# Side-chain changes in a minibinder against a class I SAM-dependent methyltransferase

The target is a class I SAM-dependent methyltransferase from Membranihabitans.

Target sequence: MLLPLFLGCKGNPLESDQQQLSSEDSNQLYDHISFYESEQRHIWQKPNYVIELFGNNLENKVIADIGASTGYFTFHSLPKVKKMIAVDIDSTMVAYMKSKVTELPKDLQEKVDIRLTQPGTSALKPGEVDGALLVSTYPYIENKASFLSQIKTALKPDGKLIFIEFKNADFPNGPPDNERIEYQKLIQDLTDAGFSTQLDTSSLTYQYIVLGSIRQ

Starting binder sequence: MYFYLDLSGLNAKHAFFIRLMFRAMLSSVLYYQGGGSYEEFQRYMKRLNKIFNRYLNRSDISDEQRERLKKAFEKAKEQIEKFARKLERRR

Here is the predicted structure of the unmutated complex.
């Protein structure tokens, strides 16, 4: 998963490059880039609002960030929650997040788990999480029904599932239609998987939110 | 229509760097689109340009990779700035 923010990519990086993601100098530059991204992004992404949708007493909650990419939500949420589990299929993103973890205070390092997974696989254990967050991730999930079943098994009985996706008409340079999902399709998939849903199309400037709860 | 990155011929480290730079540029232009200050958008773009120049000064970048990095960054930046100009005209 190269890019959650509307990139078509032409060509692959050279396959023969065996240099790893980070050297010490590269980490400083990556940190500067991530800082500037975060300063601008939080204004339209509202990450505090988003994480608080998982409910009260976040310090007792284990939350999965699925398709975590650079770890924007994972690292922002980490001081507020019991534990974050960040999952991605992109080994470059996983390596970057792991390098960021080593820069955290030790008490925060113990609250984060970074997992590389395969397409269509959640990498979560049964009953492991109080919530799961998918931001710009669901259109790329292989075997969506199977994936939702895995997430349902991983959620505790009162667990919540939150999807955040861009609204189709609000962004003139948004992703191609095949890299977006309309909330009606997402809600249908969740309902078929046994979730009750709530839709919010107004709290975020560019995105809708679908919240899923296990149906009684 | 959507933004486009050409990462052809870049090694994985350099491709990752360009992807991070573009994510930050996207964040900034979405800030501007949402009613943010054009001056602040331009300030962040200028800072990102300085980071790019520091990256290019690395001694471990081949001449070929340096040229590919320049092209990729300039094309990415051009797309962001073109979008920002469209937003400016709406005001």
């Amino acid at each position: 998963m190269l890019l959650p923010l509307f990139l078509g990519c032409k060509g692959n990086p050279l396959e023969s490059d065996q240099q790893q993601l980070s050297s010490e100098d590269s980490n400083q530059l990556y940190d500067h880039i991530s800082f500037y991204e975060s300063e601008q992004r939080h204004i339209w992404q509202k990450p505090n609002y988003v994480i608080e949708l998982f409910g009260n007493n976040l310090e007792n909650k284990v939350i999965a960030d699925i398709g975590a990419s650079t770890g924007y939500f994972t690292f922002h949420s980490l001081p507020k929650v019991k534990k974050m589990i960040a999952v991605d299929i992109d080994s470059t993103m996983v390596a970057y997040m792991k390098s960021k973890v080593t820069e955290l205070p030790k008490d925060l390092q113990e609250k984060v788990d970074i997992r590389l997974t395969q397409p269509g696989t959640s990498a979560l254990k049964p009953g492991e999480v109080d919530g799961a967050l998918l931001v710009s991730t669901y259109p790329y999930i292989e075997n969506k029904a199977s994936f939702l079943s895995q997430i349902k098994t991983a959620l505790k009985p009162d667990g919540k599932l939150i999807f955040i996706e861009f609204k189709n008409a609000d962004f003139p340079n948004g992703p191609p239609d095949n890299e977006r999902i309309e909330y009606q399709k997402l809600i249908q998939d969740l309902t078929d998987a046994g979730f009750s849903t709530q839709l919010d199309t107004s709290s975020l400037t560019y995105q809708y939110i679908v919240l899923g709860s296990i149906r009684q | 229509m959507y933004f486009y990155l050409d990462l052809s011929g870049l090694n994985a480290k350099h491709a990752f760097f360009i992807r991070l730079m573009f994510r930050a540029m996207l964040s900034s232009v979405l800030y501007y689109q949402g009613g943010g200050s054009y001056e602040e958008f331009q300030r962040y773009m200028k800072r990102l340009n300085k980071i790019f120049n520091r990256y290019l000064n690395r001694s471990d970048i081949s001449d070929e990779q340096r040229e590919r990095l320049k092209k990729a960054f300039e094309k990415a930046k051009e797309q962001i700035e073109k979008f920002a100009r469209k937003l400016e005209r709406r005001r």

Every structure here is predicted, and every binding outcome is inferred from those structures, not measured.

## Step 1. Positions 3 and 44

Changing the binder's F to L at position 3 and Y to R at position 44 brings a large predicted loss. Originally, binder F3 touches target N173, while Y44, in the second helix, lies against target Y36, E39 and Q40 and hydrogen-bonds to E39. The variant cannot be placed reliably. Arginine may suit the aromatic neighbor poorly, but neither change is isolated. The starting design remains the incumbent, the best design so far and the basis for the next step.

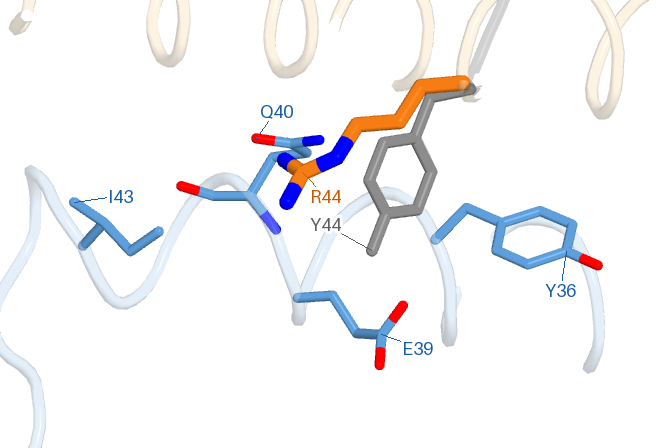
Y to R at position 44, overlaid on the earlier pose, with the old side chain gray, the new one orange and target Y36, E39, Q40 and I43 blue. These views use one predicted model apiece and draw its polar contacts as dashes; the text counts only contacts that most of the models share.

## Step 2. Positions 5, 13 and 24

Together, L to S at position 5, K to S at position 13 and A to N at position 24 are predicted to diminish binding greatly. The incumbent's L5 meets target L7, its K13 is peripheral, and its A24 sits against target E37. No dependable arrangement emerges for the variant. Serine may give up a nonpolar contact at position 5, or asparagine may crowd the space alanine fits.

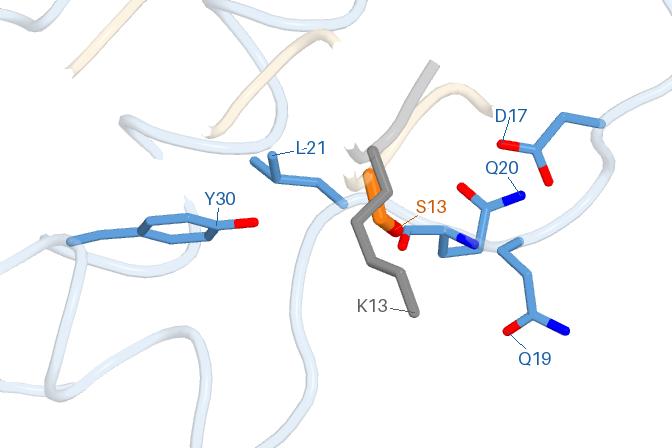
K to S at position 13, overlaid on the earlier pose near target Q19, L21 and Y30.

## Step 3. Positions 24 and 51

A to P at position 24 with I to Q at position 51 is computed to be highly unfavorable. Binder I51 normally nestles among target L29, H32, I33 and Y36, but the variant's placement is uncertain. A polar amide probably suits this largely nonpolar patch poorly, and proline could distort the first helix where it faces target E37.

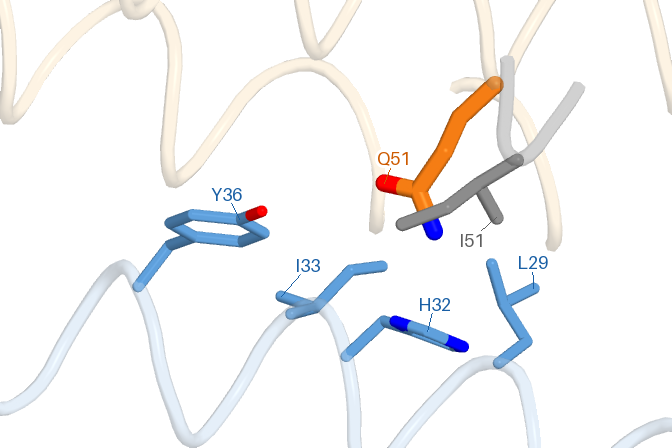
I to Q at position 51, with target L29, H32, I33 and Y36.

## Step 4. Positions 26 and 83

With L to V at position 26 and F to K at position 83, the binder is predicted to bind more tightly. Binder L26 had touched target L5, and F83, in the third helix, had rested against target P172 and N173. Neither replacement keeps a consistent partner, so the contacts do not explain the gain. Both changes enter the incumbent.

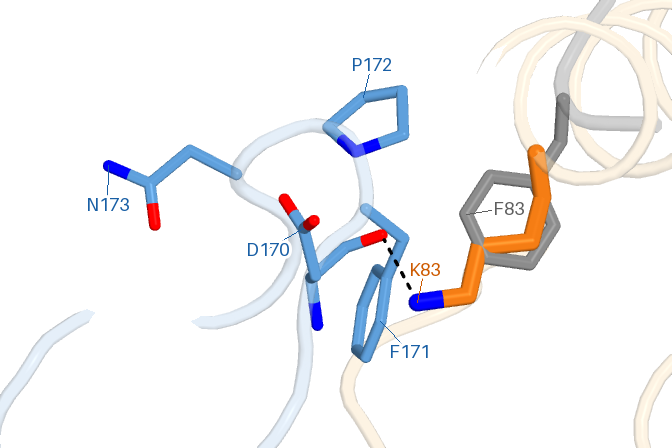
F to K at position 83, beside target F171, P172 and N173.

## Step 5. Positions 1, 20 and 86

M to F at position 1, L to P at position 20 and K to H at position 86 are predicted to be severely damaging. Of these binder residues, only L20 is well engaged, against target Y30 and I33. Proline meets target L29 instead, and the repositioned binder's F16 leaves target Y30, T92 and M93. Disruption of the first helix is the likeliest cause.

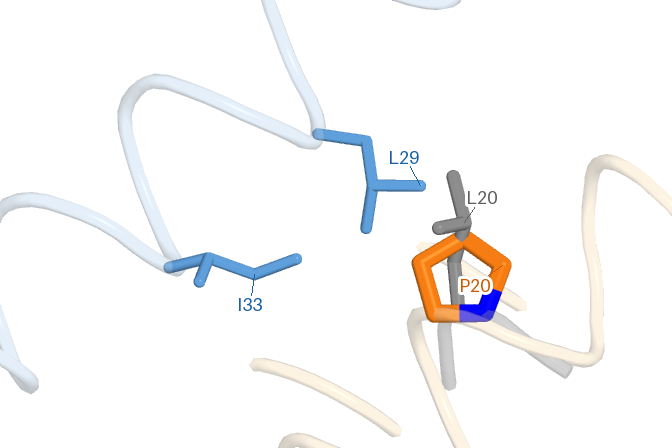
L to P at position 20 near target L29 and I33, with the old binder overlaid on the new pose.

## Step 6. Positions 30 and 44

The variant with L to G at position 30 and Y to F at position 44 is predicted to bind more weakly. Glycine keeps the backbone hydrogen bond to target Y206 but surrenders leucine's packing against target W44, F166 and Y206. Binder F44 retains target Q40 and loses Y36. Vacating the aromatic cluster plausibly costs more than new contacts with target P172 and N173 return.

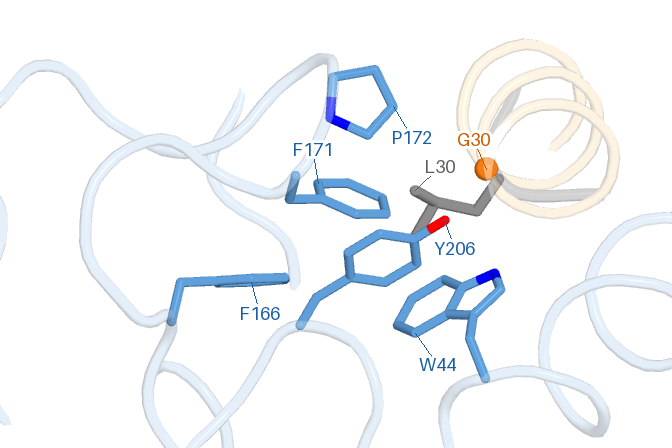
L to G at position 30, with target W44, F166 and Y206.

## Step 7. Positions 12, 54 and 58

A to L at position 12, R to A at position 54 and R to K at position 58 give a large predicted loss. The new leucine reaches target P13, but position 54 lets go of target L29, and position 58 loses its hydrogen bond to target S26. The binder also moves, suggesting that the long arginines help to seat it.

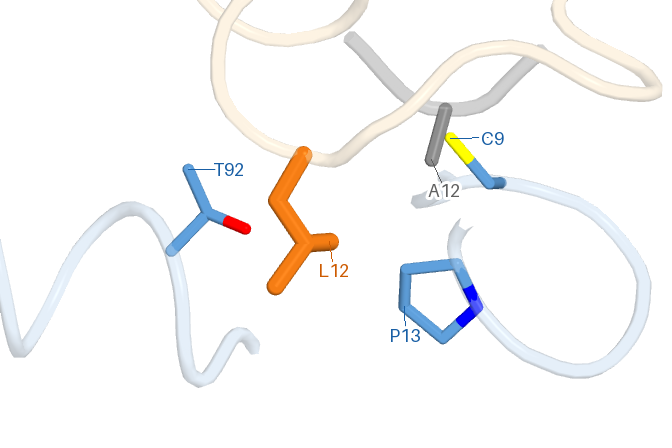
A to L at position 12 near target C9, P13 and T92, with the old binder overlaid on the new pose.

## Step 8. Positions 3, 23 and 31

Combining F to Y at position 3, R to W at position 23 and Y to H at position 31 is computed to be unfavorable. Binder R23 forms a salt bridge with target E37 and hydrogen bonds with S69 and T70, whereas uncharged tryptophan only grazes E37. Binder H31 preserves the contacts with target Q40 and I43, and position 3 loses target F171. The missing polar network may account for the result.

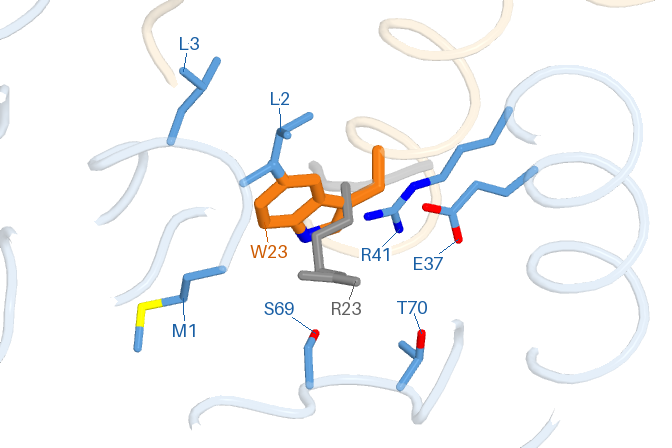
R to W at position 23, with target E37, R41, S69 and T70.

## Step 9. Positions 3 and 23

F to L at position 3 and R to K at position 23 are predicted to be tolerated, with no gain, so the incumbent stays. Binder L3 releases target F171. Lysine remains against target E37, though without arginine's salt bridge or hydrogen bonds. Those bonds thus appear dispensable when a flexible, positive side chain remains. Tolerance of L3 also points toward R44 as the problem in step 1.

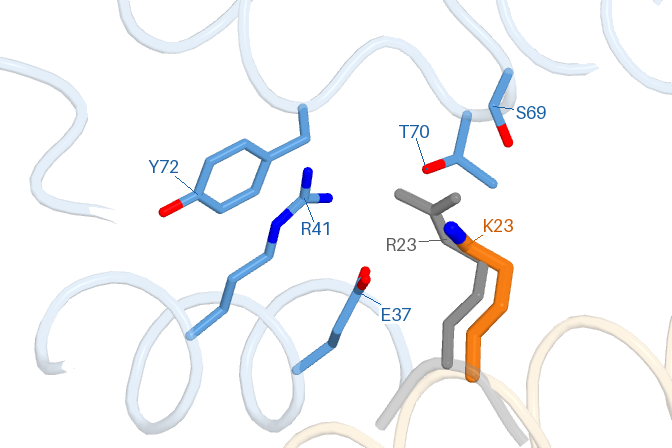
R to K at position 23, with target E37, R41, S69 and T70.

## Step 10. Positions 4, 83 and 86

Y to Q at position 4, K to Y at position 83 and K to N at position 86 leave predicted binding about the same and are not kept. Binder positions 4 and 86 lack a lasting partner before and after. The binder moves and its Y83 meets target P172, but restoring a ring here seems to add little.

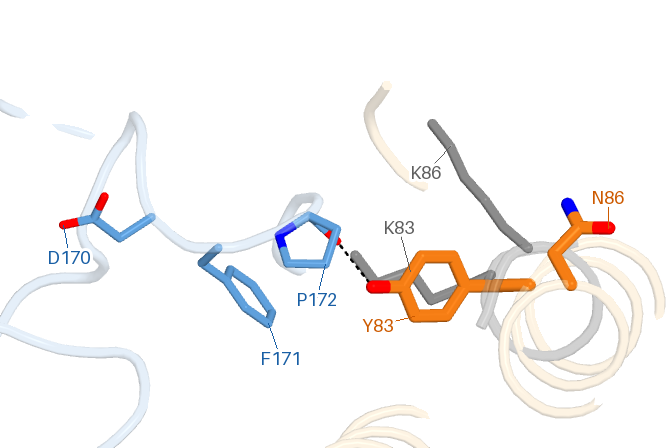
K to Y at position 83 and K to N at position 86, with target D170, F171 and P172.

## Step 11. Positions 30, 33 and 44

After L to I at position 30, Q to P at position 33 and Y to I at position 44, the binder is predicted to bind far more weakly. The incumbent's L30 and Q33 both lean on target Y206, and its Y44 on target Y36 and Q40. The variant has no trustworthy placement. Proline and β-branched isoleucine could unsettle the end of the first helix, although a contribution from position 44 cannot be excluded.

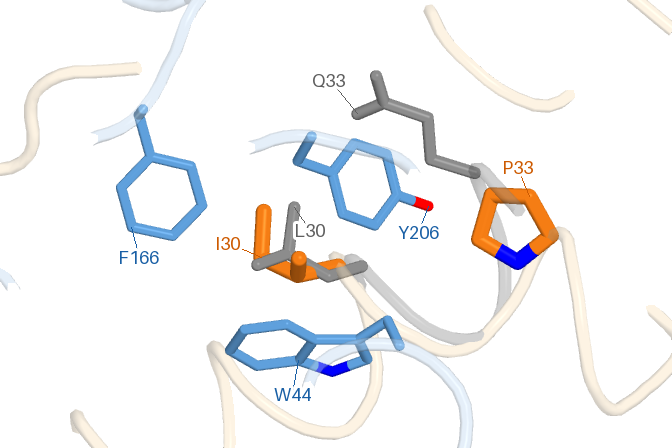
L to I at position 30 and Q to P at position 33, overlaid on the earlier pose beside target W44, F166 and Y206.

## Step 12. Positions 47, 58 and 90

R to N at position 47, R to W at position 58 and R to A at position 90 are predicted to diminish binding. Binder N47 still touches target Y36, and position 90 stays outside the interface. Tryptophan trades the hydrogen bond to target S26 for contact with Q20 and L21 as the binder resettles. As in step 7, losing that bond may matter.

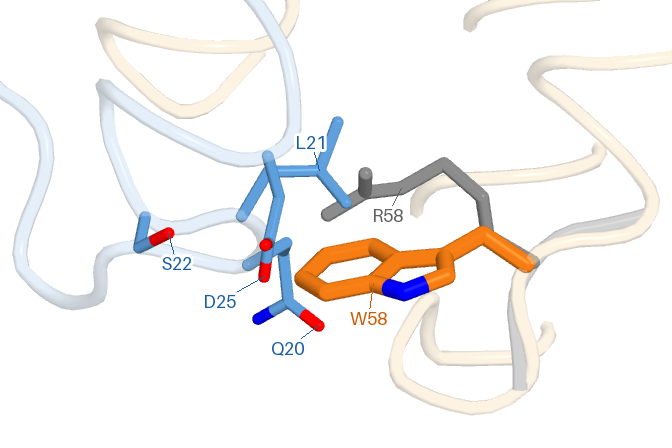
R to W at position 58 near target Q20 and L21, with the old binder overlaid on the new pose.

## Step 13. Positions 19, 30 and 54

R to Q at position 19, L to F at position 30 and R to N at position 54 produce a steep predicted loss. Phenylalanine keeps leucine's aromatic partners. However, neutral Q19 exchanges the binder's salt bridge to target D90 for contact with target L3, and binder N54 no longer reaches target L29. The lost arginines are the more evident suspects, though the ring's bulk could contribute.

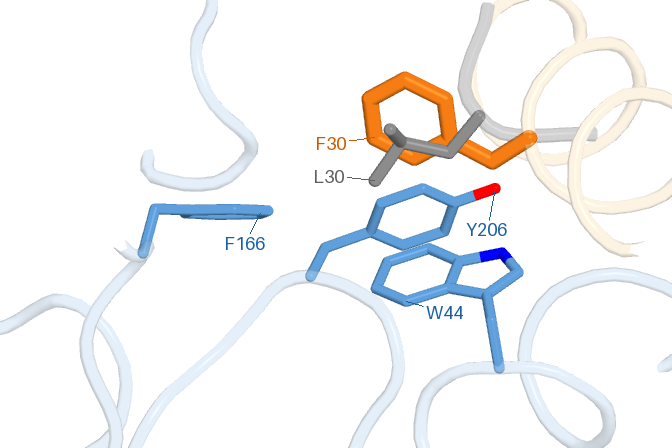
L to F at position 30, with target W44, F166 and Y206.

## Step 14. Positions 55 and 83

Y to F at position 55 with K to E at position 83 is predicted to be damaging. Binder F55 stays against target L29, and E83 gains a hydrogen bond to target N173. Elsewhere, binder S27 loses its backbone hydrogen bond to target W44, while S28 bonds to target Q40. These mixed effects offer no clear explanation.

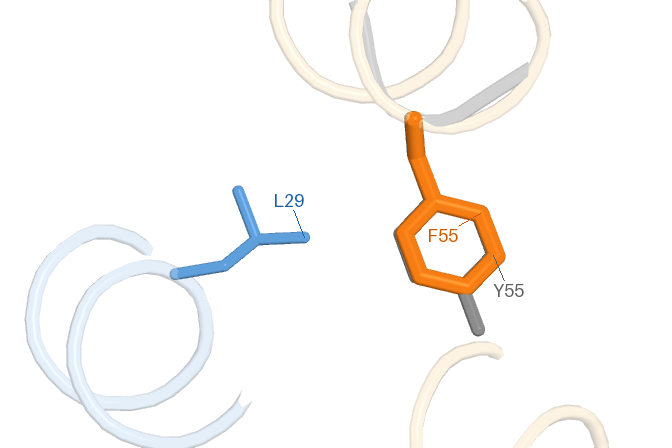
Y to F at position 55 beside target L29, with the old binder overlaid on the new pose.

## Step 15. Positions 30, 44 and 47

L to M at position 30, Y to V at position 44 and R to K at position 47 are predicted to boost binding. Each keeps its target partners: W44, F166 and Y206 for methionine, Y36 and Q40 for valine, and Y36 for lysine. In addition, binder Q33 reaches target F171, and binder R43 forms a salt bridge with target E39. Flexible methionine may fit the rings better, and smaller valine may leave room for the ion pair. All three changes join the incumbent.

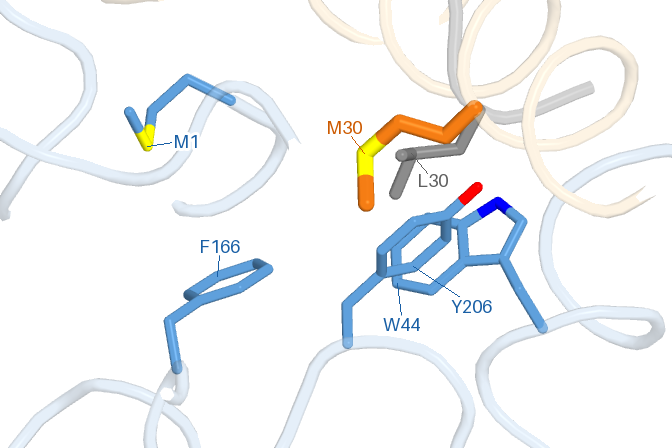
L to M at position 30, with target W44, F166 and Y206.

## Step 16. Positions 23 and 28

R to H at position 23 and S to P at position 28 bring a predicted loss. The binder adopts a different arrangement, with position 23 leaving target E37, S69 and T70 for L5, D90, T92 and M93. Position 28 only skims the target in either form. Proline may deform the first helix, and short, mostly neutral histidine may substitute poorly for arginine.

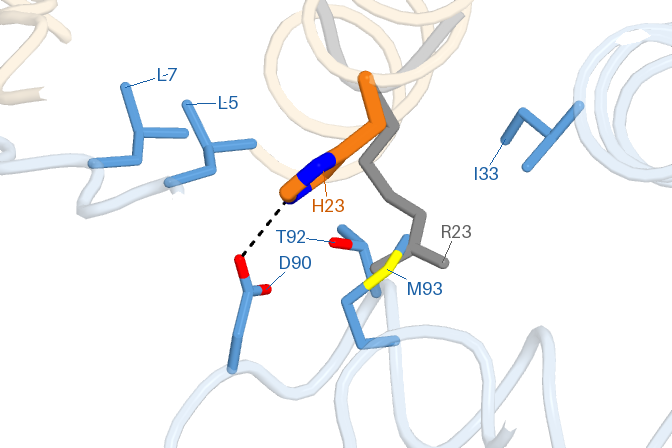
R to H at position 23 near target L5, D90, T92 and M93, with the old binder overlaid on the new pose.

## Step 17. Positions 31 and 33

Y to A at position 31 and Q to A at position 33 are predicted to be advantageous. Binder A31 still meets target Q40 and I43, while A33 gives up target F171 and merely brushes Y206. As the binder adjusts, its S27 loses hydrogen bonds to the target backbone but settles against Q40 and R41, and its S28 also meets Q40. Smaller side chains may let the helix seat more snugly. Both changes pass into the incumbent.

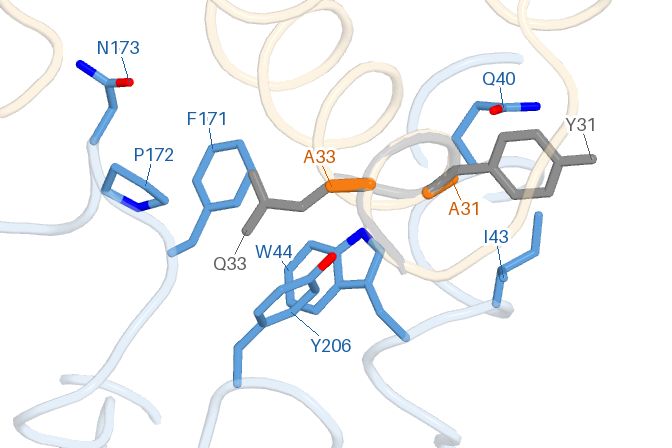
Y to A at position 31 and Q to A at position 33, with target Q40, I43, F171 and Y206.

## Step 18. Positions 1 and 33

M to G at position 1 with A to H at position 33 is computed to be neutral, and the incumbent stands. Binder position 1 remains marginal. Histidine touches target F171, P172 and Y206 and hydrogen-bonds to Y206, but the cost of stripping water from a polar ring may offset these additions.

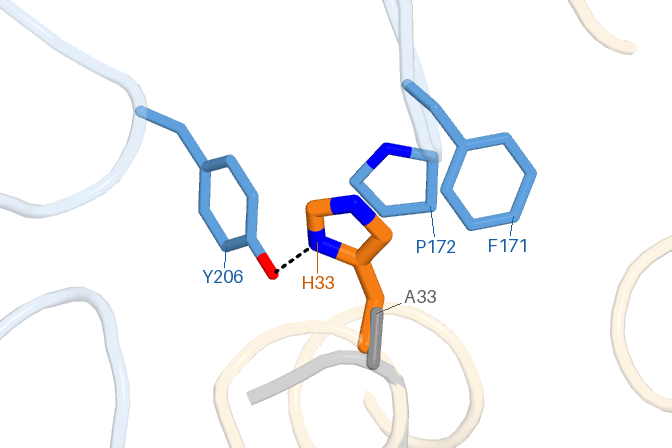
A to H at position 33, with target F171, P172 and Y206.

## What the target wants from a binder

The best design is the incumbent from step 17, which also carries the changes from steps 4 and 15. Its interface is modelled with confidence, and it is predicted to bind far more tightly than the start.

Final binder sequence: MYFYLDLSGLNAKHAFFIRLMFRAMVSSVMAYAGGGSYEEFQRVMKKLNKIFNRYLNRSDISDEQRERLKKAFEKAKEQIEKKARKLERRR

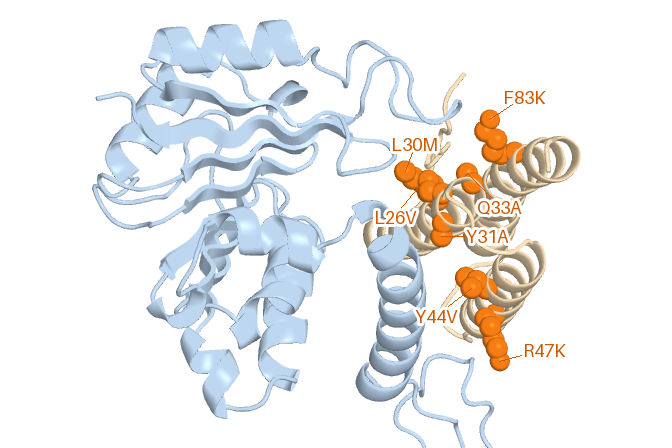
The whole final complex, with the target pale blue, the binder pale orange and side chains that differ from the start as orange spheres.

The predictions favor an interface carried by the binder's first two helices. Hydrophobic side chains at positions 16, 17, 20, 21, 48, 51 and 55 cover the target surface around L29, Y30, I33 and Y36. A flexible nonpolar residue at position 30, methionine in the best design, fits against target W44, F166, F171 and Y206. Compact residues suit binder positions 24, 31, 33 and 44.

Around this core, the favored designs keep arginines at positions 19 and 43 opposite target D90 and E39, and at positions 54 and 58 beside target L29 and S26. Position 23 accepts arginine or lysine next to target E37.

Because changes come in groups, individual preferences remain inferences. The predictions argue against proline in the first helix, glycine at position 30, tryptophan or histidine at position 23, arginine at position 44, and polar amides at positions 24 and 51. Extra contacts at the rim, from positions 33 or 83, bring no evident predicted gain.